The starting design was an antibody Fv set against a copper amine oxidase N-terminal domain-containing protein from Paenibacillaceae. All structures and effects described here were computed, and none rests on a binding measurement.

Target: MYGELNIDDMPLVSAPLLNIVNGRSEVPMRYLFELFGARVEWNKTTQTITAVKNGLSLKMTINSNIAYINGKTVHLDSPPHIIRYNTYVPLRFISESFGYEVEYNSADRSVDIWTGIMDNPSTQ

Starting design: VH: DVQLQESGPSLVKPSQTLSLTCSVTGDSFDDEDWSWIRKFPGNRLEYMGYVDEDGDTDYNPSLKSRISITRDTSKNQYYLDLNSVTTEDTATYYCANEYFRYWGQGTLVTVSA VL: DIVLTQSPATLSVTPGNSVSLSCRASQSVNIILHWYQQKSHESPRLLIKYVTLRSSGIPSRFRGRGRGTRFRLSINSVETEDFGMYFCQQLFDLPATFGGGTKLEIK

A model of the two together, with the target as the first chain:
Amino acid sequence: MYGELNIDDMPLVSAPLLNIVNGRSEVPMRYLFELFGARVEWNKTTQTITAVKNGLSLKMTINSNIAYINGKTVHLDSPPHIIRYNTYVPLRFISESFGYEVEYNSADRSVDIWTGIMDNPSTQ
Amino acid sequence: DVQLQESGPSLVKPSQTLSLTCSVTGDSFDDEDWSWIRKFPGNRLEYMGYVDEDGDTDYNPSLKSRISITRDTSKNQYYLDLNSVTTEDTATYYCANEYFRYWGQGTLVTVSA
Amino acid sequence: DIVLTQSPATLSVTPGNSVSLSCRASQSVNIILHWYQQKSHESPRLLIKYVTLRSSGIPSRFRGRGRGTRFRLSINSVETEDFGMYFCQQLFDLPATFGGGTKLEIK
């Protein structure tokens, strides 16, 4: 069960397959953080993801509903998890943590995210 | 940036062990997995396996128990041993980082009697 | 193993024209499919990650699309430096696998 992802009114030609888990969309982690321009670190021993971009530090742990935004505890509806070789993360939580506006359309299972990144493709 | 350089013999006899070294320099990404890939004559690429920061490995099942990938973190070096080679193991061997963003120059290894 | 089939094997084009290269997977790889360029006597170079995201320094004439089992790489207005081999690669499941490649050559 998969929806479309739209970034700044631009449908991605190959929109990521959005897994709907407990009513929440999730996407491959590195795709999303690469799209948002964040640096990602993975710690295998603690199974911890750390993402950093300018004044934002986001930390999450595989299969944990507890995350940290700049050290402050927040609760996730859908924890990050590994499917085969790839880590998947909750789309809305991550996007809103970066300050982006997110809208989900249940009729066609699409997600719209407003980032400003795609408005200037020549600069990105 | 990260730079990778493969080194080792260019000629190996059948039934021997092919041993290569990948040397890594530059600003590294912490906790990277380091992979080996080979390119056969005819342009077919084959992923061989990786080693992570803890020394844990994942190997292509096609290489079964012939392959060993190890690391020496004090030297920033990663090693490939491929046992019992045949002429079918003739290929250009590359090391690469986890998501294959950085590749070494490649080294051609010929297996010949 | 997930088999990636690339077509055509060779694609001849006059510089300035546009081309499209195909990659088909034997089972879904979602969007975890990457494209590499390899010129003669060089190492593979990452062009596009996750179907659509150009790697740093890659010109905008390179564009990717697809999902699931069908993927394409488009090159608009091919330049002389674009000739060489192109490979798709999946990292959805281990072992990672590569397509057989498409050779882009001057017509």

Numbering runs sequentially along each chain; binder residues carry VH or VL, and unprefixed residues are the target's. VL made most of the contacts, with CDR-L1 and CDR-L2 around the helix bearing Arg30, Tyr31, Glu34 and Leu35, and CDR-L3 along Arg84, Tyr85 and Asn86. VH reached Arg30 through CDR-H3 and formed salt bridges to Lys44 through CDR-H2.

## VH D54L, VL Y50G

VH Asp54 grazed Lys44 and Thr45, while VL Tyr50 lay against Arg30 and Tyr31. The predicted verdict on this pair was far worse than the parent sequence. No reliable pose emerged. Losing the aromatic ring from the helix was a plausible cause, though the changes were not separated.

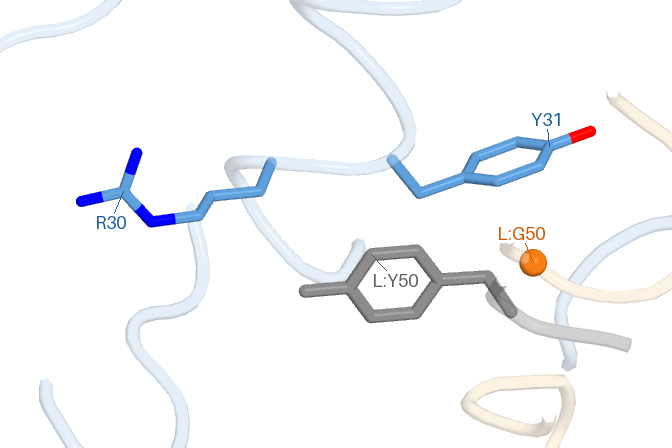
VL Y50G beside Arg30 and Tyr31, with the old side chain gray, the new one orange and target residues blue. Dashes in these pictures mark polar contacts in a single prediction; the text follows the consensus of the predictions, so the two can differ.

## VH Y99Q, VL Y50L

VH Tyr99 hydrogen-bonded to Arg30 and rested on it, and VL Tyr50 touched Arg30 and Tyr31. Together, the changes gave a severely compromised predicted affinity. The mutant could not be placed confidently, perhaps because neither replacement offered arginine a flat aromatic face.

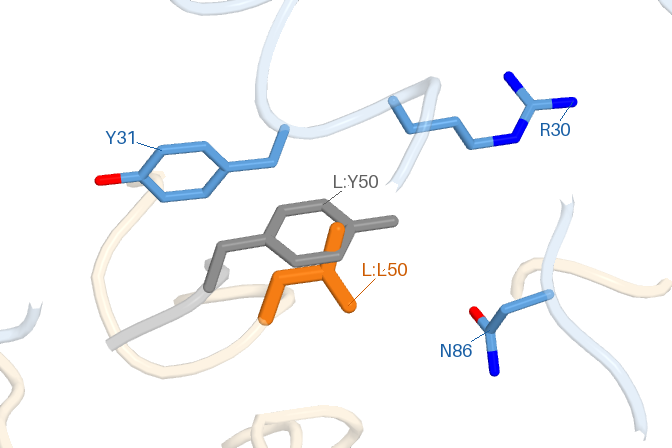
VL Y50L with Arg30, Tyr31 and Asn86.

## VH R101Y

VH Arg101, in CDR-H3, had no lasting target contact. The change was expected to strengthen the complex, and this mutant became the parent sequence. VH Tyr101 packed against Glu34 and hydrogen-bonded to it, while VH Glu98 gained a hydrogen bond to Tyr85. An idle position had apparently become a useful partner for the helix.

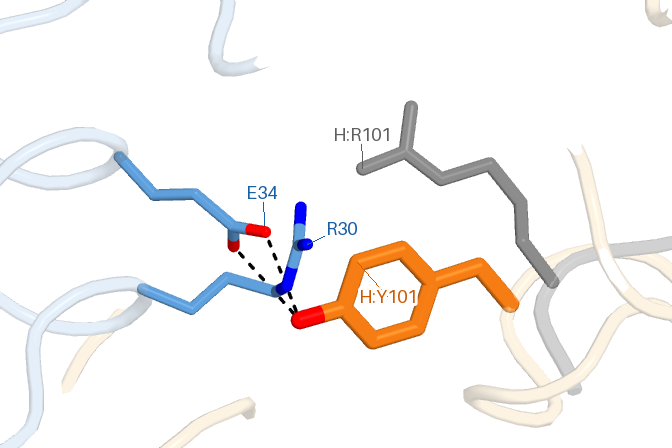
VH R101Y with Arg30 and Glu34.

## VL L53F

VL Leu53, in CDR-L2, sat on Tyr31 and Leu35. The computed comparison showed no real difference, so leucine stayed. Phenylalanine exchanged Tyr31 for Glu34 and kept Leu35. Elsewhere, new contacts with Val13 and the Tyr85 backbone may have been offset by the loss of one with Leu17.

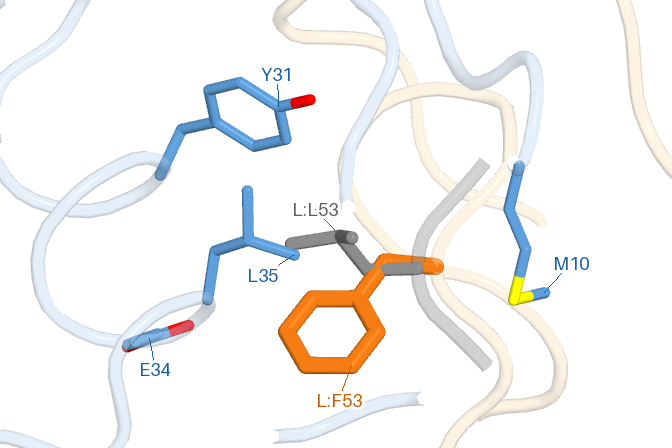
VL L53F with Tyr31, Glu34 and Leu35.

## VH Y50K, VH E98L, VL L91I

All three original residues packed on Tyr85; VH Glu98 also hydrogen-bonded to it, and VL Leu91 made a backbone hydrogen bond to Asn86. The mutant's modelled affinity was greatly reduced. The backbone bond survived, but all three positions released Tyr85, and contacts with Arg30 and Glu34 were lost too. Dismantling the enclosure around Tyr85 probably explained the decline.

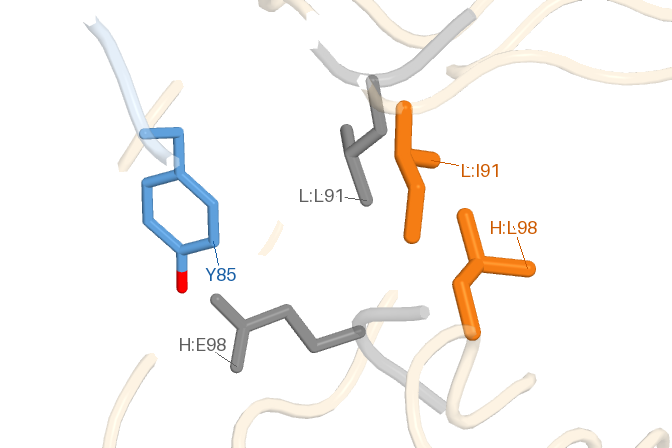
VL L91I and VH E98L around Tyr85.

## VL Q27Y, VL T52H

VL Gln27 had no steady partner, and VL Thr52 only brushed Val13, Ser14 and Ala15. These changes were predicted to tighten the complex, and both were carried forward. VL Tyr27 reached Arg84, while VL His52 packed on Leu12 and Tyr31 and hydrogen-bonded to the latter. The larger side chains seemed to extend the interface, though their shares were unknown.

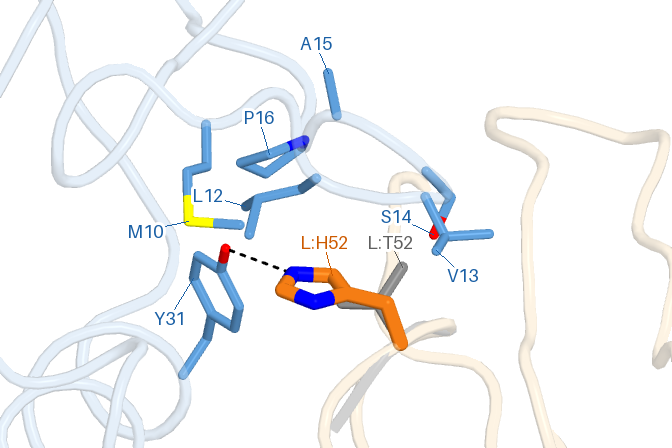
VL T52H with Leu12, Val13, Ser14, Ala15 and Tyr31.

## VH D56E, VL D93L

VH Asp56 formed a salt bridge with Lys44, and VL Asp93 formed one with Arg84 while lying against it. The prediction came out worse. VH Glu56 kept its bridge, but VL Leu93 offered only packing, and the VL Tyr27 contact with Arg84 and VH Glu98 packing on Tyr85 lapsed. The missing charge opposite Arg84 was the likelier cause.

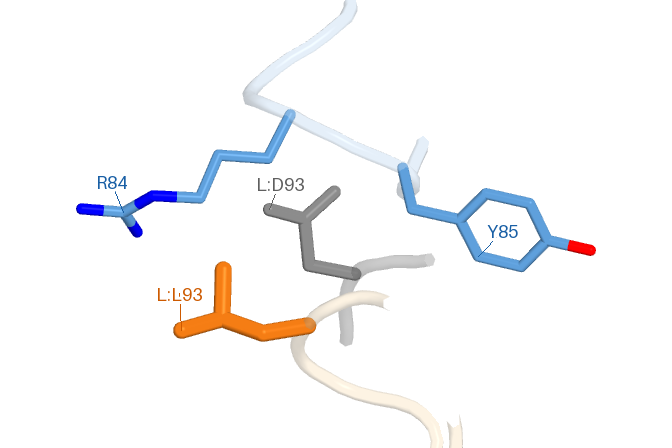
VL D93L with Arg84 and Tyr85.

## VH Y99K, VL S56D

VH Tyr99 held Arg30 by packing and a hydrogen bond, whereas VL Ser56 had no steady contact. With both changed, computed affinity was conserved, and the parent sequence stood. VL Asp56 remained unengaged, and VH Lys99 still lay on Arg30 despite their like charges. Packing by its long side chain may have sufficed.

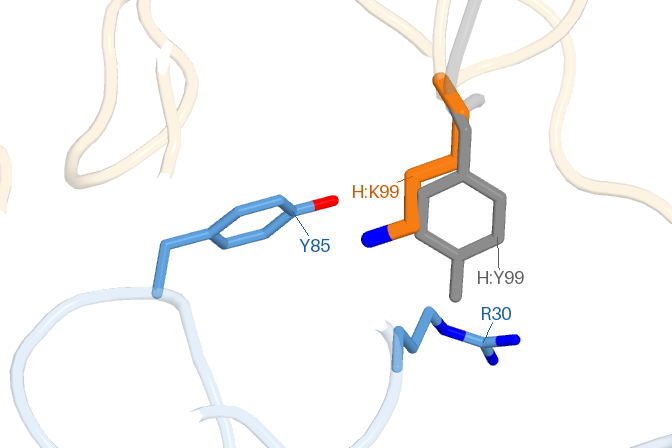
VH Y99K with Arg30 and Tyr85.

## VL L53M

VL Leu53 covered Tyr31 and Leu35. Methionine was expected to leave the complex essentially unchanged and was not adopted. It kept both contacts and added Glu34, suggesting that this patch accepted hydrophobic side chains of different shapes.

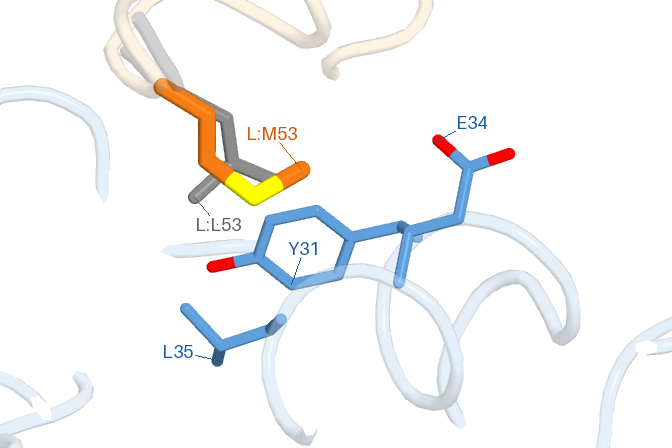
VL L53M with Tyr31, Glu34 and Leu35.

## VL I31T, VL Y50G, VL D93H

VL Ile31 nestled among Pro16, Leu17, Pro28 and Tyr31, VL Tyr50 met Arg30 and Tyr31, and VL Asp93 paired with Arg84. By prediction, this mutant fared far worse. No dependable pose was found, plausibly because hydrophobic, aromatic and charged contacts were disturbed at once.

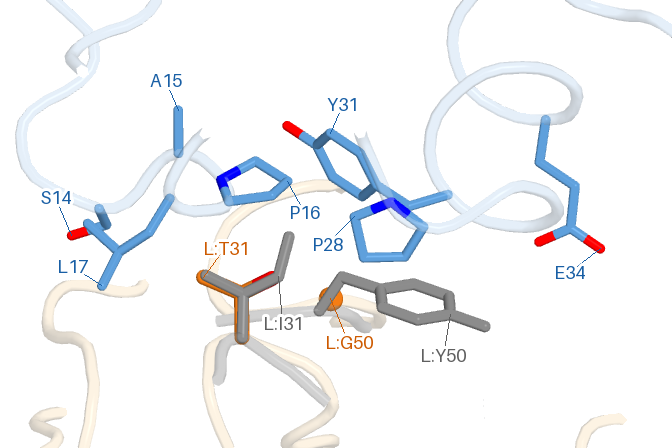
VL I31T and VL Y50G with Pro16, Leu17, Pro28 and Tyr31.

## VL S56Q, VL L94I

VL Ser56 had no regular partner, and VL Leu94 leaned on Tyr85. The two changes lowered the predicted affinity. VL Gln56 stayed free, VL Ile94 still touched Tyr85, and VL Lys49 gained packing on Glu34, but VH Glu98 stopped packing on Tyr85. Isoleucine's branching may have disturbed that site, though the contacts explained little.

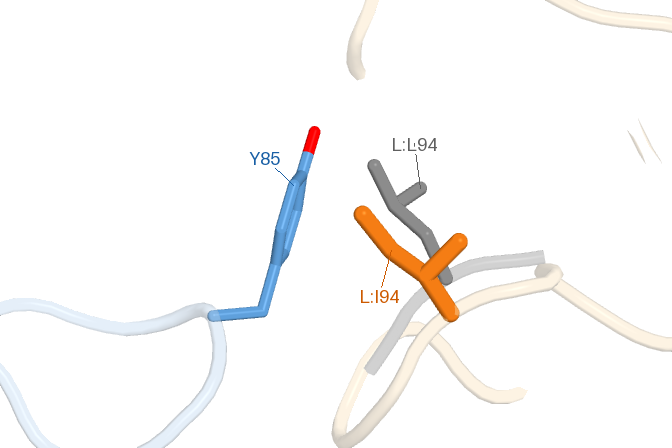
VL L94I beside Tyr85.

## VH Y99G, VL R54S

VH Tyr99 rested on and hydrogen-bonded to Arg30, while VL Arg54 skimmed Ser122. The changes were expected to weaken the complex. Neither new residue held the target. VH Glu98 abandoned Tyr85 for a salt bridge with Arg30, and VH Tyr101 lost its hydrogen bond to Glu34, so removing the ring seemingly unsettled CDR-H3.

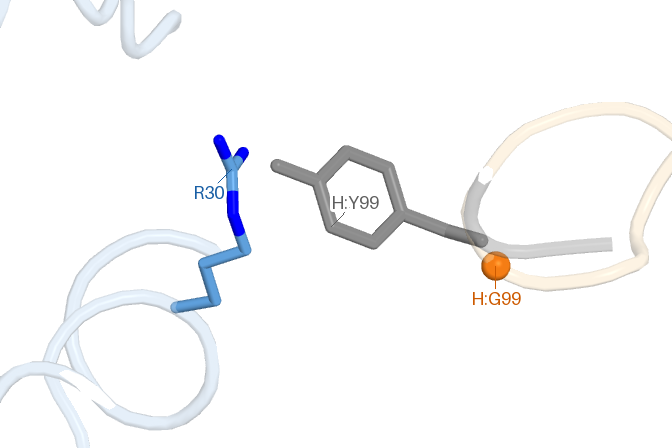
VH Y99G beside Arg30.

## VH E53Q, VH Y99E, VL I31M

VH Glu53 lacked a steady contact, VH Tyr99 engaged Arg30, and VL Ile31 touched Pro16, Leu17, Pro28 and Tyr31. The computed result was worse. VH Gln53 stayed idle, VH Glu99 formed a salt bridge with Arg30 without packing on it, and VL Met31 kept only Pro28 and Tyr31. VL Tyr27 also left Arg84. The new charge pair apparently could not repay the lost packing.

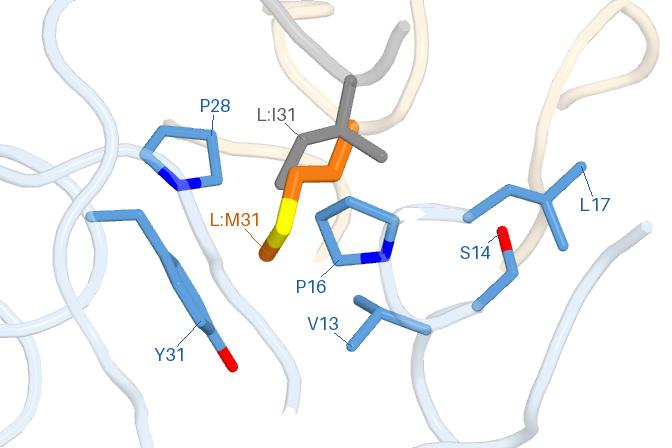
VL I31M with Pro16, Leu17, Pro28 and Tyr31.

## VH D54Q, VL D93Y

VH Asp54 lay at the fringe of Lys44 and Thr45, and VL Asp93 bridged to Arg84. Replacing both compromised the modelled affinity. VH Gln54 grazed Thr45, and VL Tyr93 packed on Arg84 without a salt bridge. VH Asp33 replaced VH Asp56 opposite Lys44, and VL Phe92 lost its backbone bond to Asn86. The result again hinted that Arg84 preferred an acidic partner.

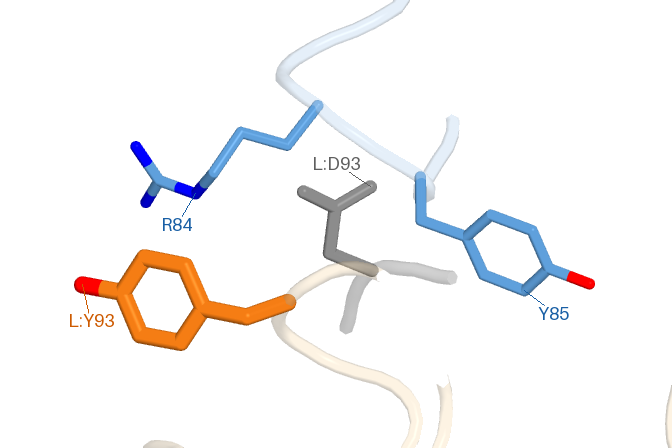
VL D93Y with Arg84 and Tyr85.

## VH S28D, VL N30D, VL S55A

VH Ser28 made no steady contact, VL Asn30 touched Leu17, and VL Ser55 lightly met Ser122. The trio was predicted to strengthen the complex and entered the parent sequence. VL Asp30 hydrogen-bonded to Tyr88 and VL Phe92 gained packing on Ile83, while the other two new residues stayed unengaged. A carboxylate suits a tyrosine hydroxyl, making VL N30D a plausible but unproven source of the gain.

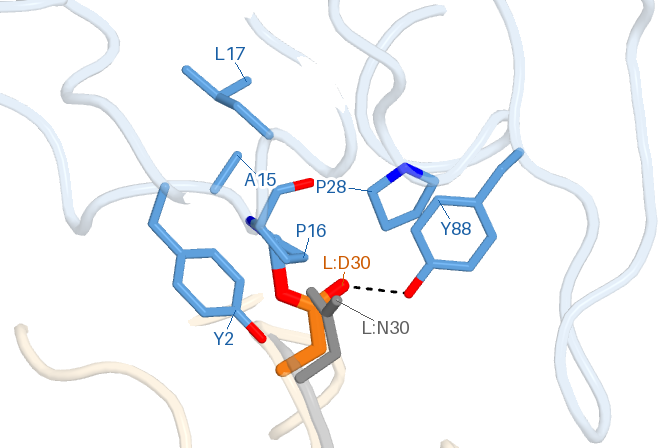
VL N30D with Leu17, Pro28 and Tyr88.

## VL H52S, VL L53V

VL His52 packed on Leu12 and Tyr31 and hydrogen-bonded to Tyr31, while VL Leu53 touched Tyr31 and Leu35. The prediction showed little difference, and the parent sequence was retained. VL Ser52 merely grazed Leu12 and Val13, and VL Val53 kept only Tyr31. The lost contacts were apparently dispensable, which cautioned against crediting histidine for the earlier gain.

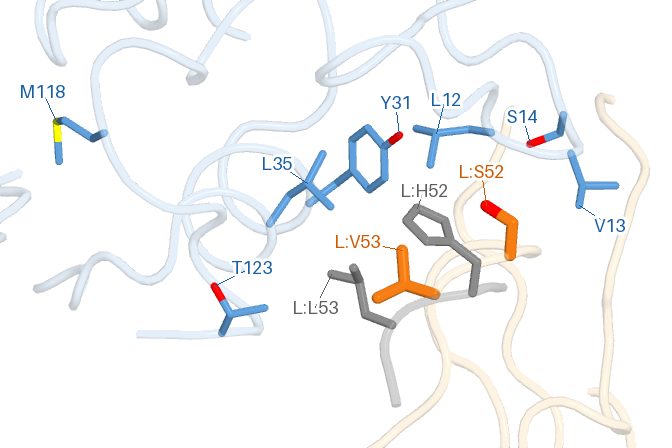
VL H52S and VL L53V with Leu12, Val13, Tyr31 and Leu35.

## VL Y27D, VL L53F, VL L91Y

VL Tyr27 now only brushed Arg84, VL Leu53 sat on Tyr31 and Leu35, and VL Leu91 packed on Tyr85 while its backbone bonded to Asn86. The mutant's predicted affinity was reduced. VL Asp27 hardly touched Arg84, and VL Phe53 shifted toward Glu34. VL Tyr91 kept the backbone bond, but both it and VH Tyr50 lost Tyr85. Since VL L53F alone had been neutral, disruption around Tyr85 seemed the likeliest cause.

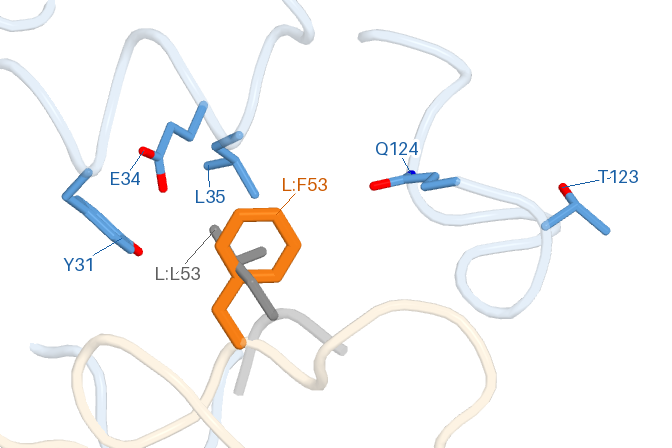
VL L53F with Tyr31, Glu34 and Leu35.

## The resulting design

The best design carried VH S28D and R101Y with VL Q27Y, N30D, T52H and S55A. It was predicted to be far better than the start, with moderate confidence in its interface.

Final design: VH: DVQLQESGPSLVKPSQTLSLTCSVTGDDFDDEDWSWIRKFPGNRLEYMGYVDEDGDTDYNPSLKSRISITRDTSKNQYYLDLNSVTTEDTATYYCANEYFYYWGQGTLVTVSA VL: DIVLTQSPATLSVTPGNSVSLSCRASYSVDIILHWYQQKSHESPRLLIKYVHLRASGIPSRFRGRGRGTRFRLSINSVETEDFGMYFCQQLFDLPATFGGGTKLEIK

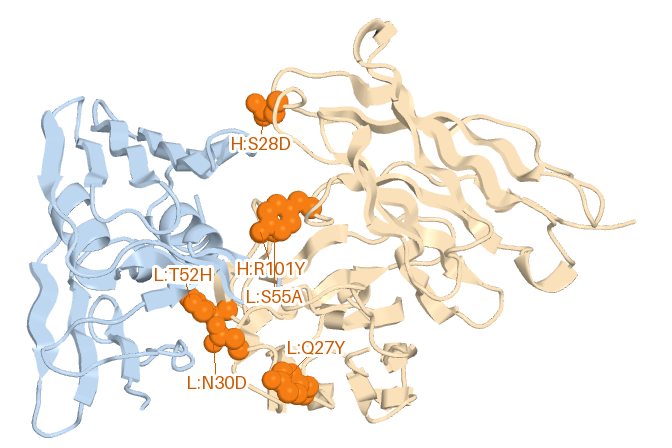
The final complex, with the target pale blue, the binder pale orange and side chains differing from the start as orange spheres.

The predictions favored covering the target's helix with tyrosines: VL Tyr50 on Arg30 and Tyr31, VH Tyr99 on Arg30, and VH Tyr101 on Glu34, the only gain traced to a single change. They also favored enclosing Tyr85 with VH Tyr50, VH Glu98, VL Leu91 and VL Leu94, and keeping VL Ile31 against Pro16 and Pro28. Acidic residues suited the surrounding sites, with VL Asp93 at Arg84, VL Asp30 at Tyr88 and the CDR-H2 aspartates at Lys44. VL position 53 tolerated several hydrophobic side chains, and position 52 appeared forgiving.

Although the evidence came from combined changes, the predictions argued against removing the VL Tyr50 ring, neutralizing VL Asp93, giving up packing on Arg30 or reshaping the side chains around Tyr85.